User: The target is a type II toxin-antitoxin system RelE/ParE family toxin from Phaeodactylibacter.

Target sequence: MVKKYKVRITPKARQDLSQIVQYLRRSESNTVATNVKRGIMEAIGRLETYPESHEAFKEISTEQVVFRRMLKWEYKIVYTVDKEELVVLVVKIYHSHQRQEEIIDELKS

Starting antibody Fv, numbered sequentially along each chain: VH: QVQLQQPGSELVRPGASVKLSCKASGYTFTDSYVHWVKQRPGQGLEWIGNIFPGSDDINYNEKFKRKATLTVDTSSNTAYMELSSLTSEDSAVYFCTVRSFRYWGQGTSVTVSS VL: DVVMTQTPLSLPVSLGDQASISCRSSQSHQLFNILGYVHWYLQKPGQSPKLLIYKVSNRASGVPDRFSGSGSGTDFTLKISRVEAEDLGVYFCSQTLFTPVTFGGGTKLEIK

Structure prediction before any mutation:
Amino acid sequence: MVKKYKVRITPKARQDLSQIVQYLRRSESNTVATNVKRGIMEAIGRLETYPESHEAFKEISTEQVVFRRMLKWEYKIVYTVDKEELVVLVVKIYHSHQRQEEIIDELKS
Amino acid sequence: QVQLQQPGSELVRPGASVKLSCKASGYTFTDSYVHWVKQRPGQGLEWIGNIFPGSDDINYNEKFKRKATLTVDTSSNTAYMELSSLTSEDSAVYFCTVRSFRYWGQGTSVTVSS
Amino acid sequence: DVVMTQTPLSLPVSLGDQASISCRSSQSHQLFNILGYVHWYLQKPGQSPKLLIYKVSNRASGVPDRFSGSGSGTDFTLKISRVEAEDLGVYFCSQTLFTPVTFGGGTKLEIK
């Protein structure tokens, strides 16, 4: 029995993606930026099934709310799963080169 | 038409145990936490803990961890809470609630009396 | 434990008035802002609580639009734009981000 989740993205995570796309346009090309955006959005969309299969992000999780982290290429996508409402909420998207402590501090501040 | 059926009352003696039931219908029992909430007369609400049927996901308020034991029987769609070593402080109404606190049983009034 | 402090404890109103109830959490946490795991309930005498607002501002099914919720950080508010007789009772807030789940102490909405 496969549960299907509604996948939503917070305004902050949408801003994160926009910043990634803008950076890639400047540093690579419009084509690269478009392909990366599409790939990240497709990976996020796949969270509609089996969203609890990815690594728990224990540093920001609580006993009531588990955050998880998915990797797409060099990008990490942080989300939480509400298994009662069948909602996945994407809260942060960042490049793996960013320091993990900075991401944790931002999400916990 | 989610329904949670709880017995209306239980009269028990100090030092004994009681096992309260919460029979669920109108939704898929294994899709939702069952929460248990205590309310003493004229007082607020205290969360005891929850259990996700069909998994090992059980969480307790530390205050109740040595008082309450949560179980489920998925074949009968029934959640249970056992309260042990009863004292007068355990006299209260005990609710079960599901679907992120959307649906509540009518509560079981537990009276601990000699 | 996260303490949810409600004010006022009692709120006398006339029918048709606007009412405003406050709930303050003892912890400030960015995840409250992101997730909004603060909720509101009404309990009438002899009844079980009924969910009104979930995740700060979302009305539960069947809840009239005269009920609204708002807030962020540590401060959350429930508003009733025009109080009706069926709105009288005790209101509770809760938080479900941290274990244990905790409820506010209640606000009794009553007729002057």

Advisor: All structures and changes in binding described here are predictions, not measurements.

User: What happens with heavy-chain Y33E and light-chain L97V together?

Advisor: The predicted effect is negative. In the starting design, our reference, heavy-chain Y33 rests against target K83 and E84, while light-chain L97 touches target V65 and makes a backbone hydrogen bond to T62. The candidate has no reliable modelled pose. Glutamate may repel E84, and valine may reach V65 less well, but the two effects cannot be separated.

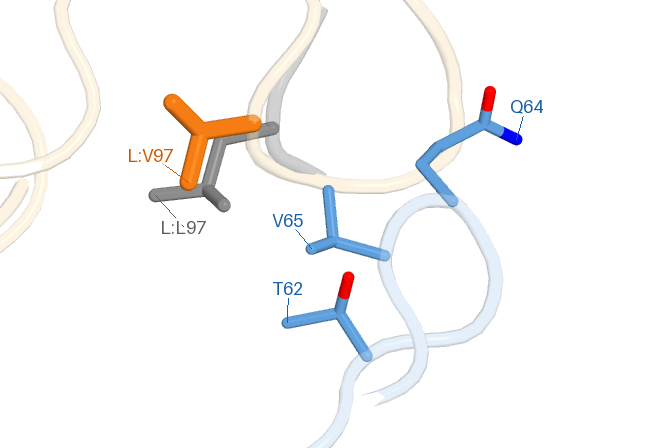
Light-chain L97V overlaid on the reference pose, with the old side chain gray, the new one orange, and target T62, Q64 and V65 blue. These views use one predicted model apiece and draw its polar contacts as dashes; the discussion ignores those that don't recur across predictions.

User: What about light-chain Q30L?

Advisor: This candidate is less likely to bind, by the model. Q30 lies in CDR-L1 against L107 and S109 at the target's C-terminus. The leucine version cannot be placed with confidence, so it is only an inference that this site prefers a polar side chain.

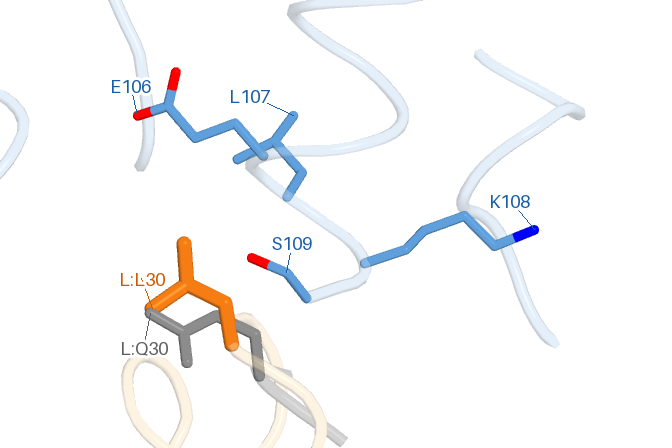
Light-chain Q30L beside target E106, L107, K108 and S109.

User: And heavy-chain D57Y with light-chain I34V?

Advisor: The pair is expected to reduce affinity. Heavy-chain D57 in CDR-H2 forms a salt bridge with target K83, and light-chain I34 in CDR-L1 touches target V91. The new contacts are uncertain. Tyrosine removes a charge and valine trims a hydrophobic side chain, and either could be responsible.

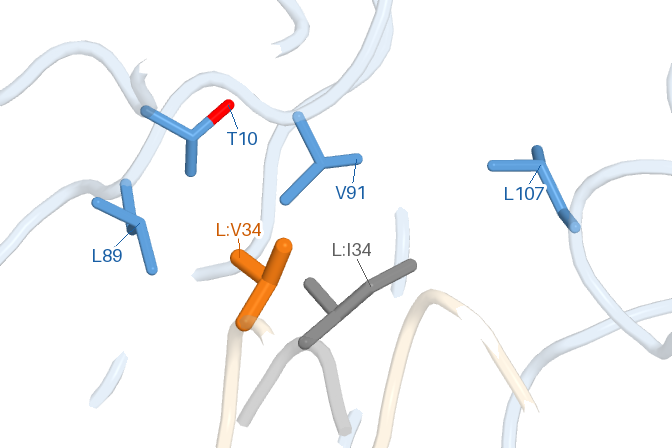
Light-chain I34V with target T10, L89, V91 and L107.

User: How does heavy-chain S32R fare?

Advisor: Its predicted effect is negative. S32 in CDR-H1 hydrogen-bonds to target E84. Arginine could in principle pair with that glutamate, but no dependable pose emerges, perhaps because it is too long for the space serine occupies.

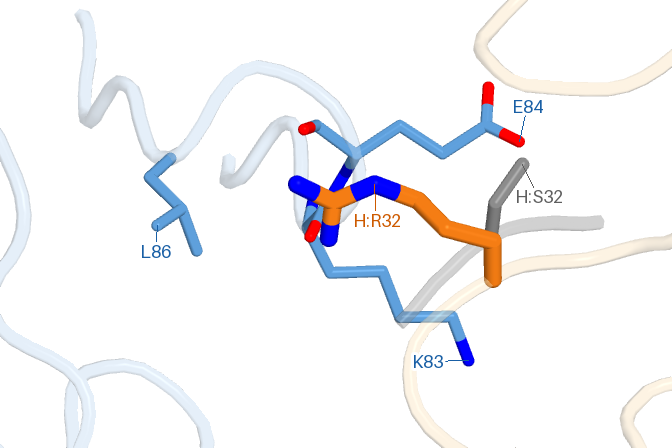
Heavy-chain S32R overlaid on the reference pose, with target K83, E84 and L86.

User: What does heavy-chain F52L do?

Advisor: By the model, it makes binding less likely. The ring of F52 in CDR-H2 lies against target K83. Leucine's placement is unresolved, but it may offer less surface for the lysine's long carbon chain.

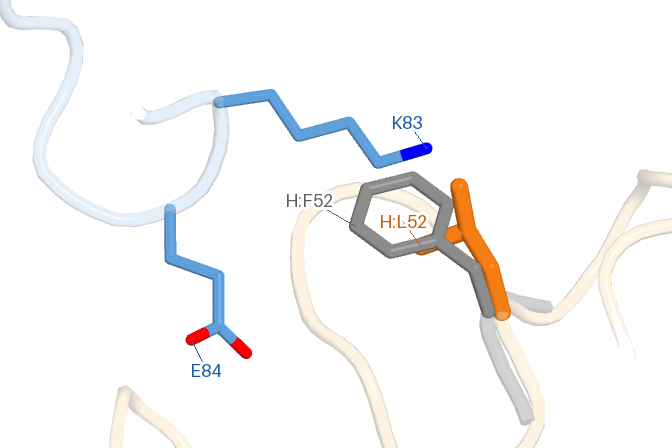
Heavy-chain F52L overlaid on the reference pose, with target K83 and E84.

User: What about light-chain T99S?

Advisor: This substitution is expected to enhance affinity, and the candidate becomes the reference. T99 in CDR-L3 touches target E63 and hydrogen-bonds to Q64. Serine touches both and hydrogen-bonds to E63 instead. Dropping a methyl group while keeping the hydroxyl probably allows an easier fit against this target loop.

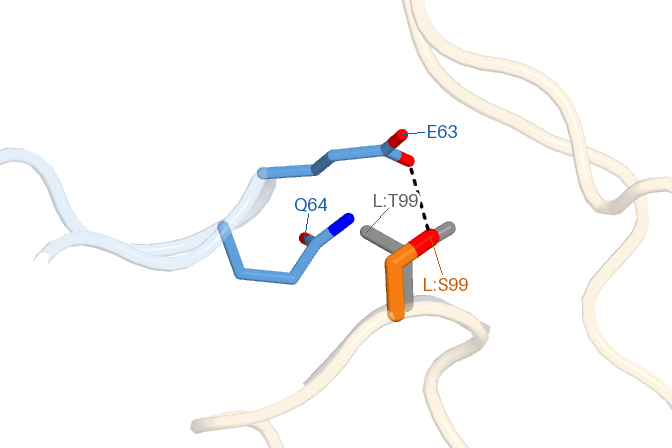
Light-chain T99S beside target E63 and Q64.

User: And light-chain V101N?

Advisor: Predicted binding is about unchanged, so the reference keeps valine. V101 in CDR-L3 only grazes target Q64, whereas asparagine hydrogen-bonds to it. The new bond may merely repay the cost of taking the amide away from water.

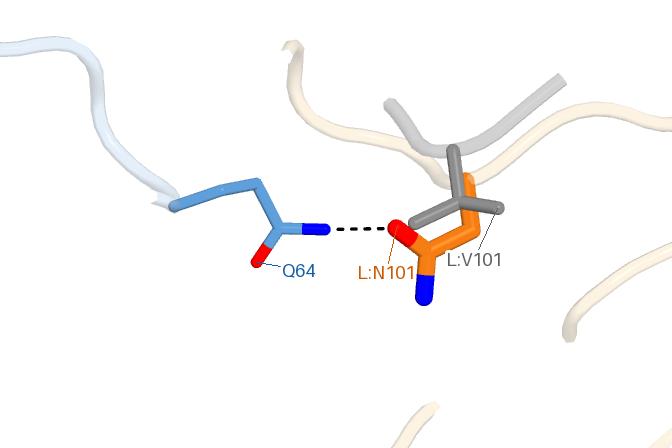
Light-chain V101N beside target Q64.

User: What happens with light-chain S99Y?

Advisor: The predicted effect is negative. Serine fits against target E63 and Q64 and hydrogen-bonds to E63, while tyrosine yields no trustworthy pose. It also has a hydroxyl, but on a ring that may be too bulky here.

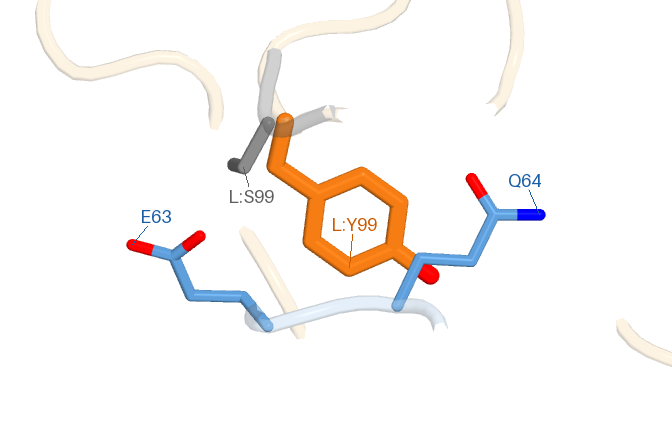
Light-chain S99Y with target E63 and Q64.

User: How about light-chain H29Q?

Advisor: The predicted effect is roughly neutral, and the substitution is not kept. H29 in CDR-L1 leans on target K108, whereas glutamine finds no lasting contact. Nearby, light-chain F32 gains packing and a backbone-to-backbone hydrogen bond with target L107, which may offset the loss.

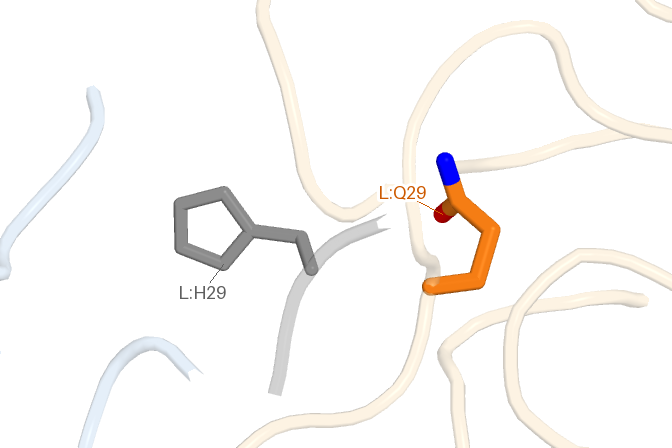
Light-chain H29Q with the old binder overlaid on the new pose and no target residue near enough to draw.

User: And light-chain S99I?

Advisor: Isoleucine is expected to reduce affinity. It lacks the hydroxyl that serine offers target E63, and it brings a branched hydrophobic group to a polar loop. That mismatch is a plausible cause, though the candidate's pose is uncertain.

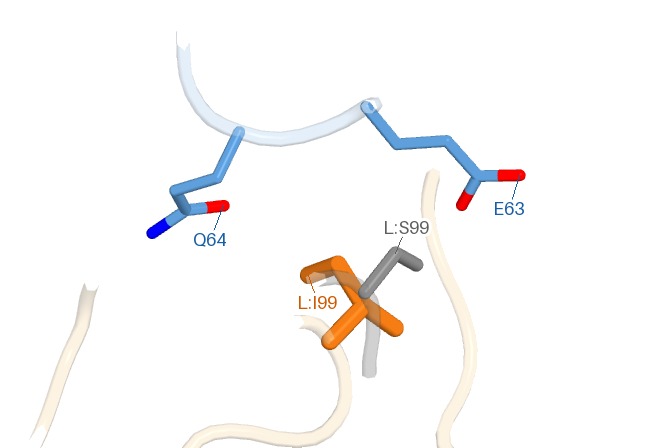
Light-chain S99I with target E63 and Q64.

User: What does light-chain H29N do?

Advisor: This candidate is far more likely to bind, by the model, and becomes the reference, carrying light-chain T99S with it. Asparagine keeps histidine's contact with target K108 and adds S109. Light-chain Q30 gains a backbone-to-backbone hydrogen bond with target L107, light-chain I34 reaches target T10, and light-chain S99 shifts its hydrogen bond to the backbone of target E63.

The salt bridge from light-chain K55 to target D82 is lost, as is the contact of light-chain F98 with target T62. Since glutamine brings no such gain, the shorter amide may be what lets CDR-L1 settle against the target's tail.

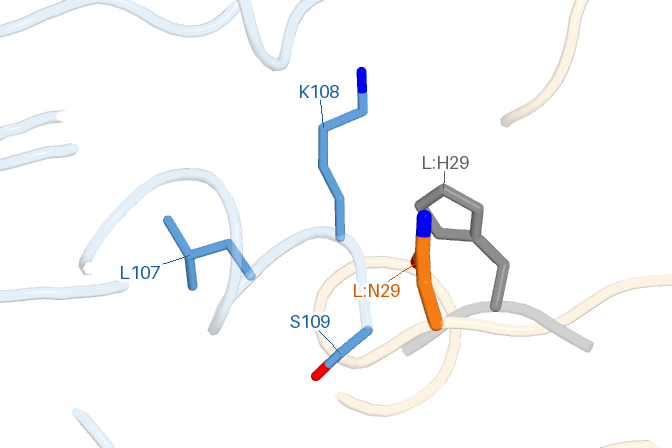
Light-chain H29N beside target L107, K108 and S109.

User: What about heavy-chain D57E with light-chain L35A?

Advisor: The predicted effect is strongly negative. Heavy-chain E57 preserves the salt bridge to target K83, but light-chain A35 in CDR-L1 loses leucine's contact with target F67. The bridge from light-chain K55 to target D82 returns without rescuing the candidate. Lost hydrophobic packing is the likelier cause, although neither substitution is tested alone.

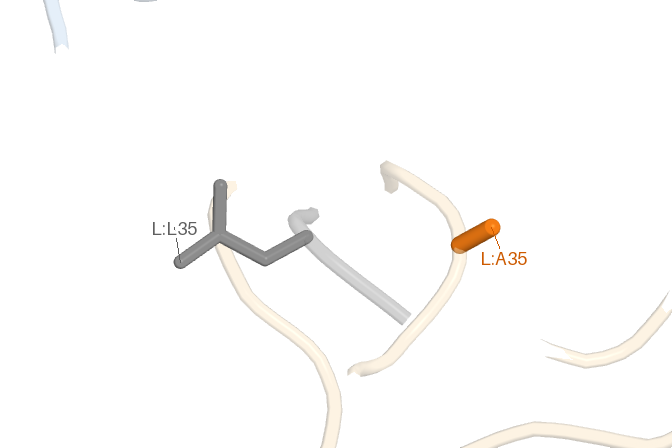
Light-chain L35A with the old binder overlaid on the new pose and no target residue within drawing range.

User: How does light-chain S99R fare?

Advisor: It is expected to reduce affinity sharply. Arginine trades serine's hydrogen bond to the backbone of target E63 for a salt bridge with E63 and packing against E63 and Q64. Light-chain V101 loses contact with target Q64. These contacts do not explain so large a drop, though size may again matter.

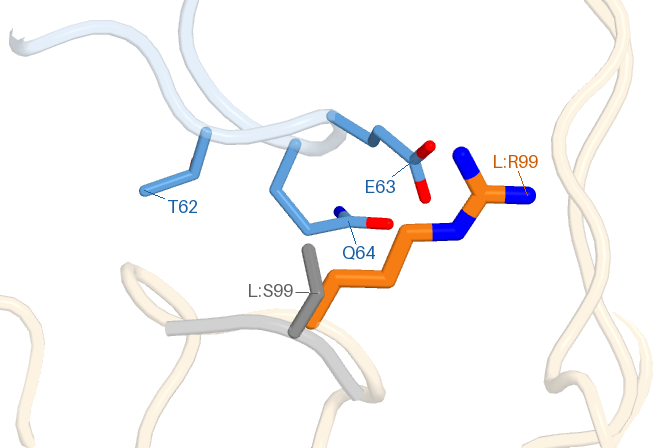
Light-chain S99R with target T62, E63 and Q64.

User: And heavy-chain S100K with light-chain L97F?

Advisor: The predicted effect is positive, and both enter the reference. In CDR-H3, heavy-chain S100 hydrogen-bonds to target E84; lysine instead forms a salt bridge with D82 and lies along E84 and E85, a natural match for this acidic patch. In CDR-L3, light-chain F97 keeps the backbone hydrogen bond to target T62 and extends leucine's packing from V65 to T62 and F67.

Light-chain L35 also gains contact with target V65, while light-chain I34 leaves target T10 and V91. Either substitution, or both, could supply the benefit.

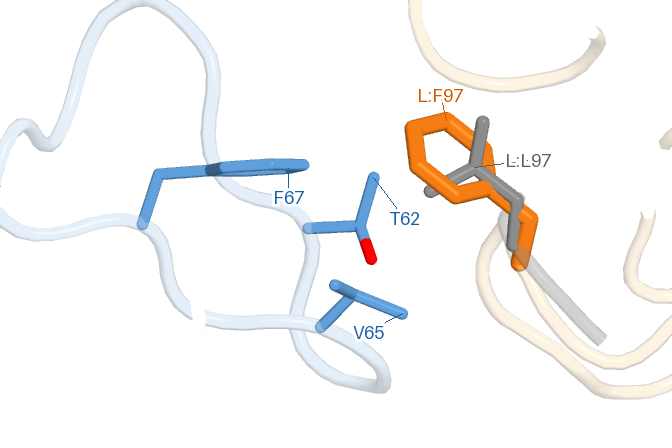
Light-chain L97F with target T62, V65 and F67.

User: What happens with light-chain S99E?

Advisor: By the model, binding becomes less likely. Glutamate touches target E63 as serine does, but brings two negative charges close together. Heavy-chain R102 also loses its salt bridge with target E85. Repulsion probably adds to this position's apparent intolerance of larger side chains.

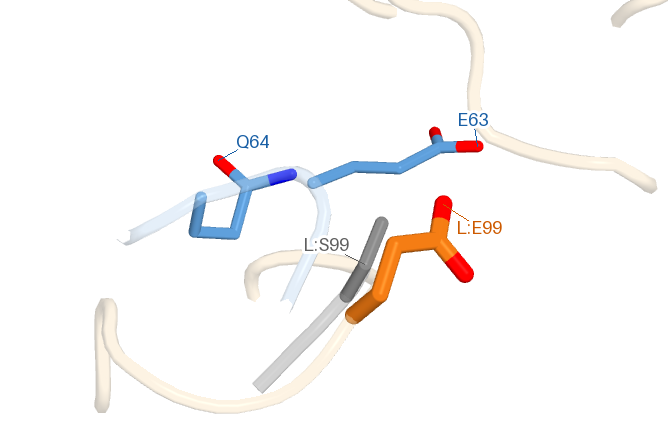
Light-chain S99E beside target E63 and Q64.

User: Which design is best overall, and what does this target want from a binder?

Advisor: The best carries heavy-chain S100K and light-chain H29N, L97F and T99S. It has a confidently modelled interface and is predicted to be far more likely to bind than the starting design.

Its sequence is: VH: QVQLQQPGSELVRPGASVKLSCKASGYTFTDSYVHWVKQRPGQGLEWIGNIFPGSDDINYNEKFKRKATLTVDTSSNTAYMELSSLTSEDSAVYFCTVRKFRYWGQGTSVTVSS VL: DVVMTQTPLSLPVSLGDQASISCRSSQSNQLFNILGYVHWYLQKPGQSPKLLIYKVSNRASGVPDRFSGSGSGTDFTLKISRVEAEDLGVYFCSQTFFSPVTFGGGTKLEIK

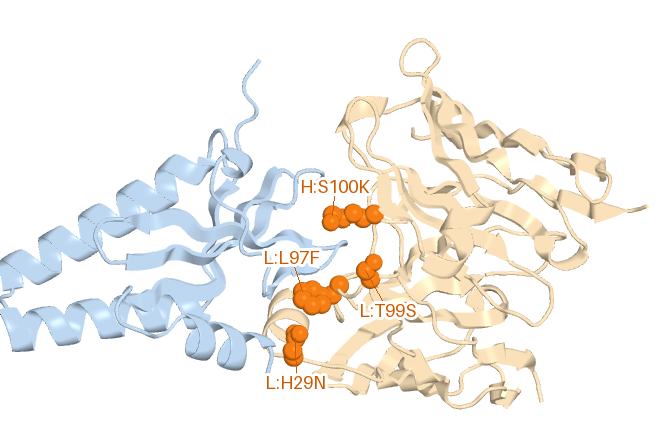
The whole final complex, with the target pale blue, the binder pale orange and side chains that differ from the start as orange spheres.

The predictions favor a heavy chain that complements the target's charges: D31 against target K3, D57 against K83, K100 against D82 and R102 against E85. Around target K83 and E84, they favor keeping the small polar heavy-chain S32 and the aromatic F52 and Y33.

On the light chain, they favor substantial hydrophobic side chains at L31, L35, Y37 and F97, covering the target patch around V65 and F67. Light-chain N29 and Q30 suit the target's tail, with the short amide at 29 giving the largest predicted gain. Support for heavy-chain 33, 57 and 100 and light-chain 35 and 97 comes from paired substitutions, while heavy-chain D31 and R102 and light-chain L31 and Y37 rest on modelled contacts alone.

Facing target E63 and Q64, the predictions favor serine at light-chain 99 over every larger residue tried, even one that adds a salt bridge. They disfavor bulk there or at heavy-chain 32, leucine at light-chain 30, new acids beside the target's glutamates and, more tentatively, trimming the hydrophobic contacts.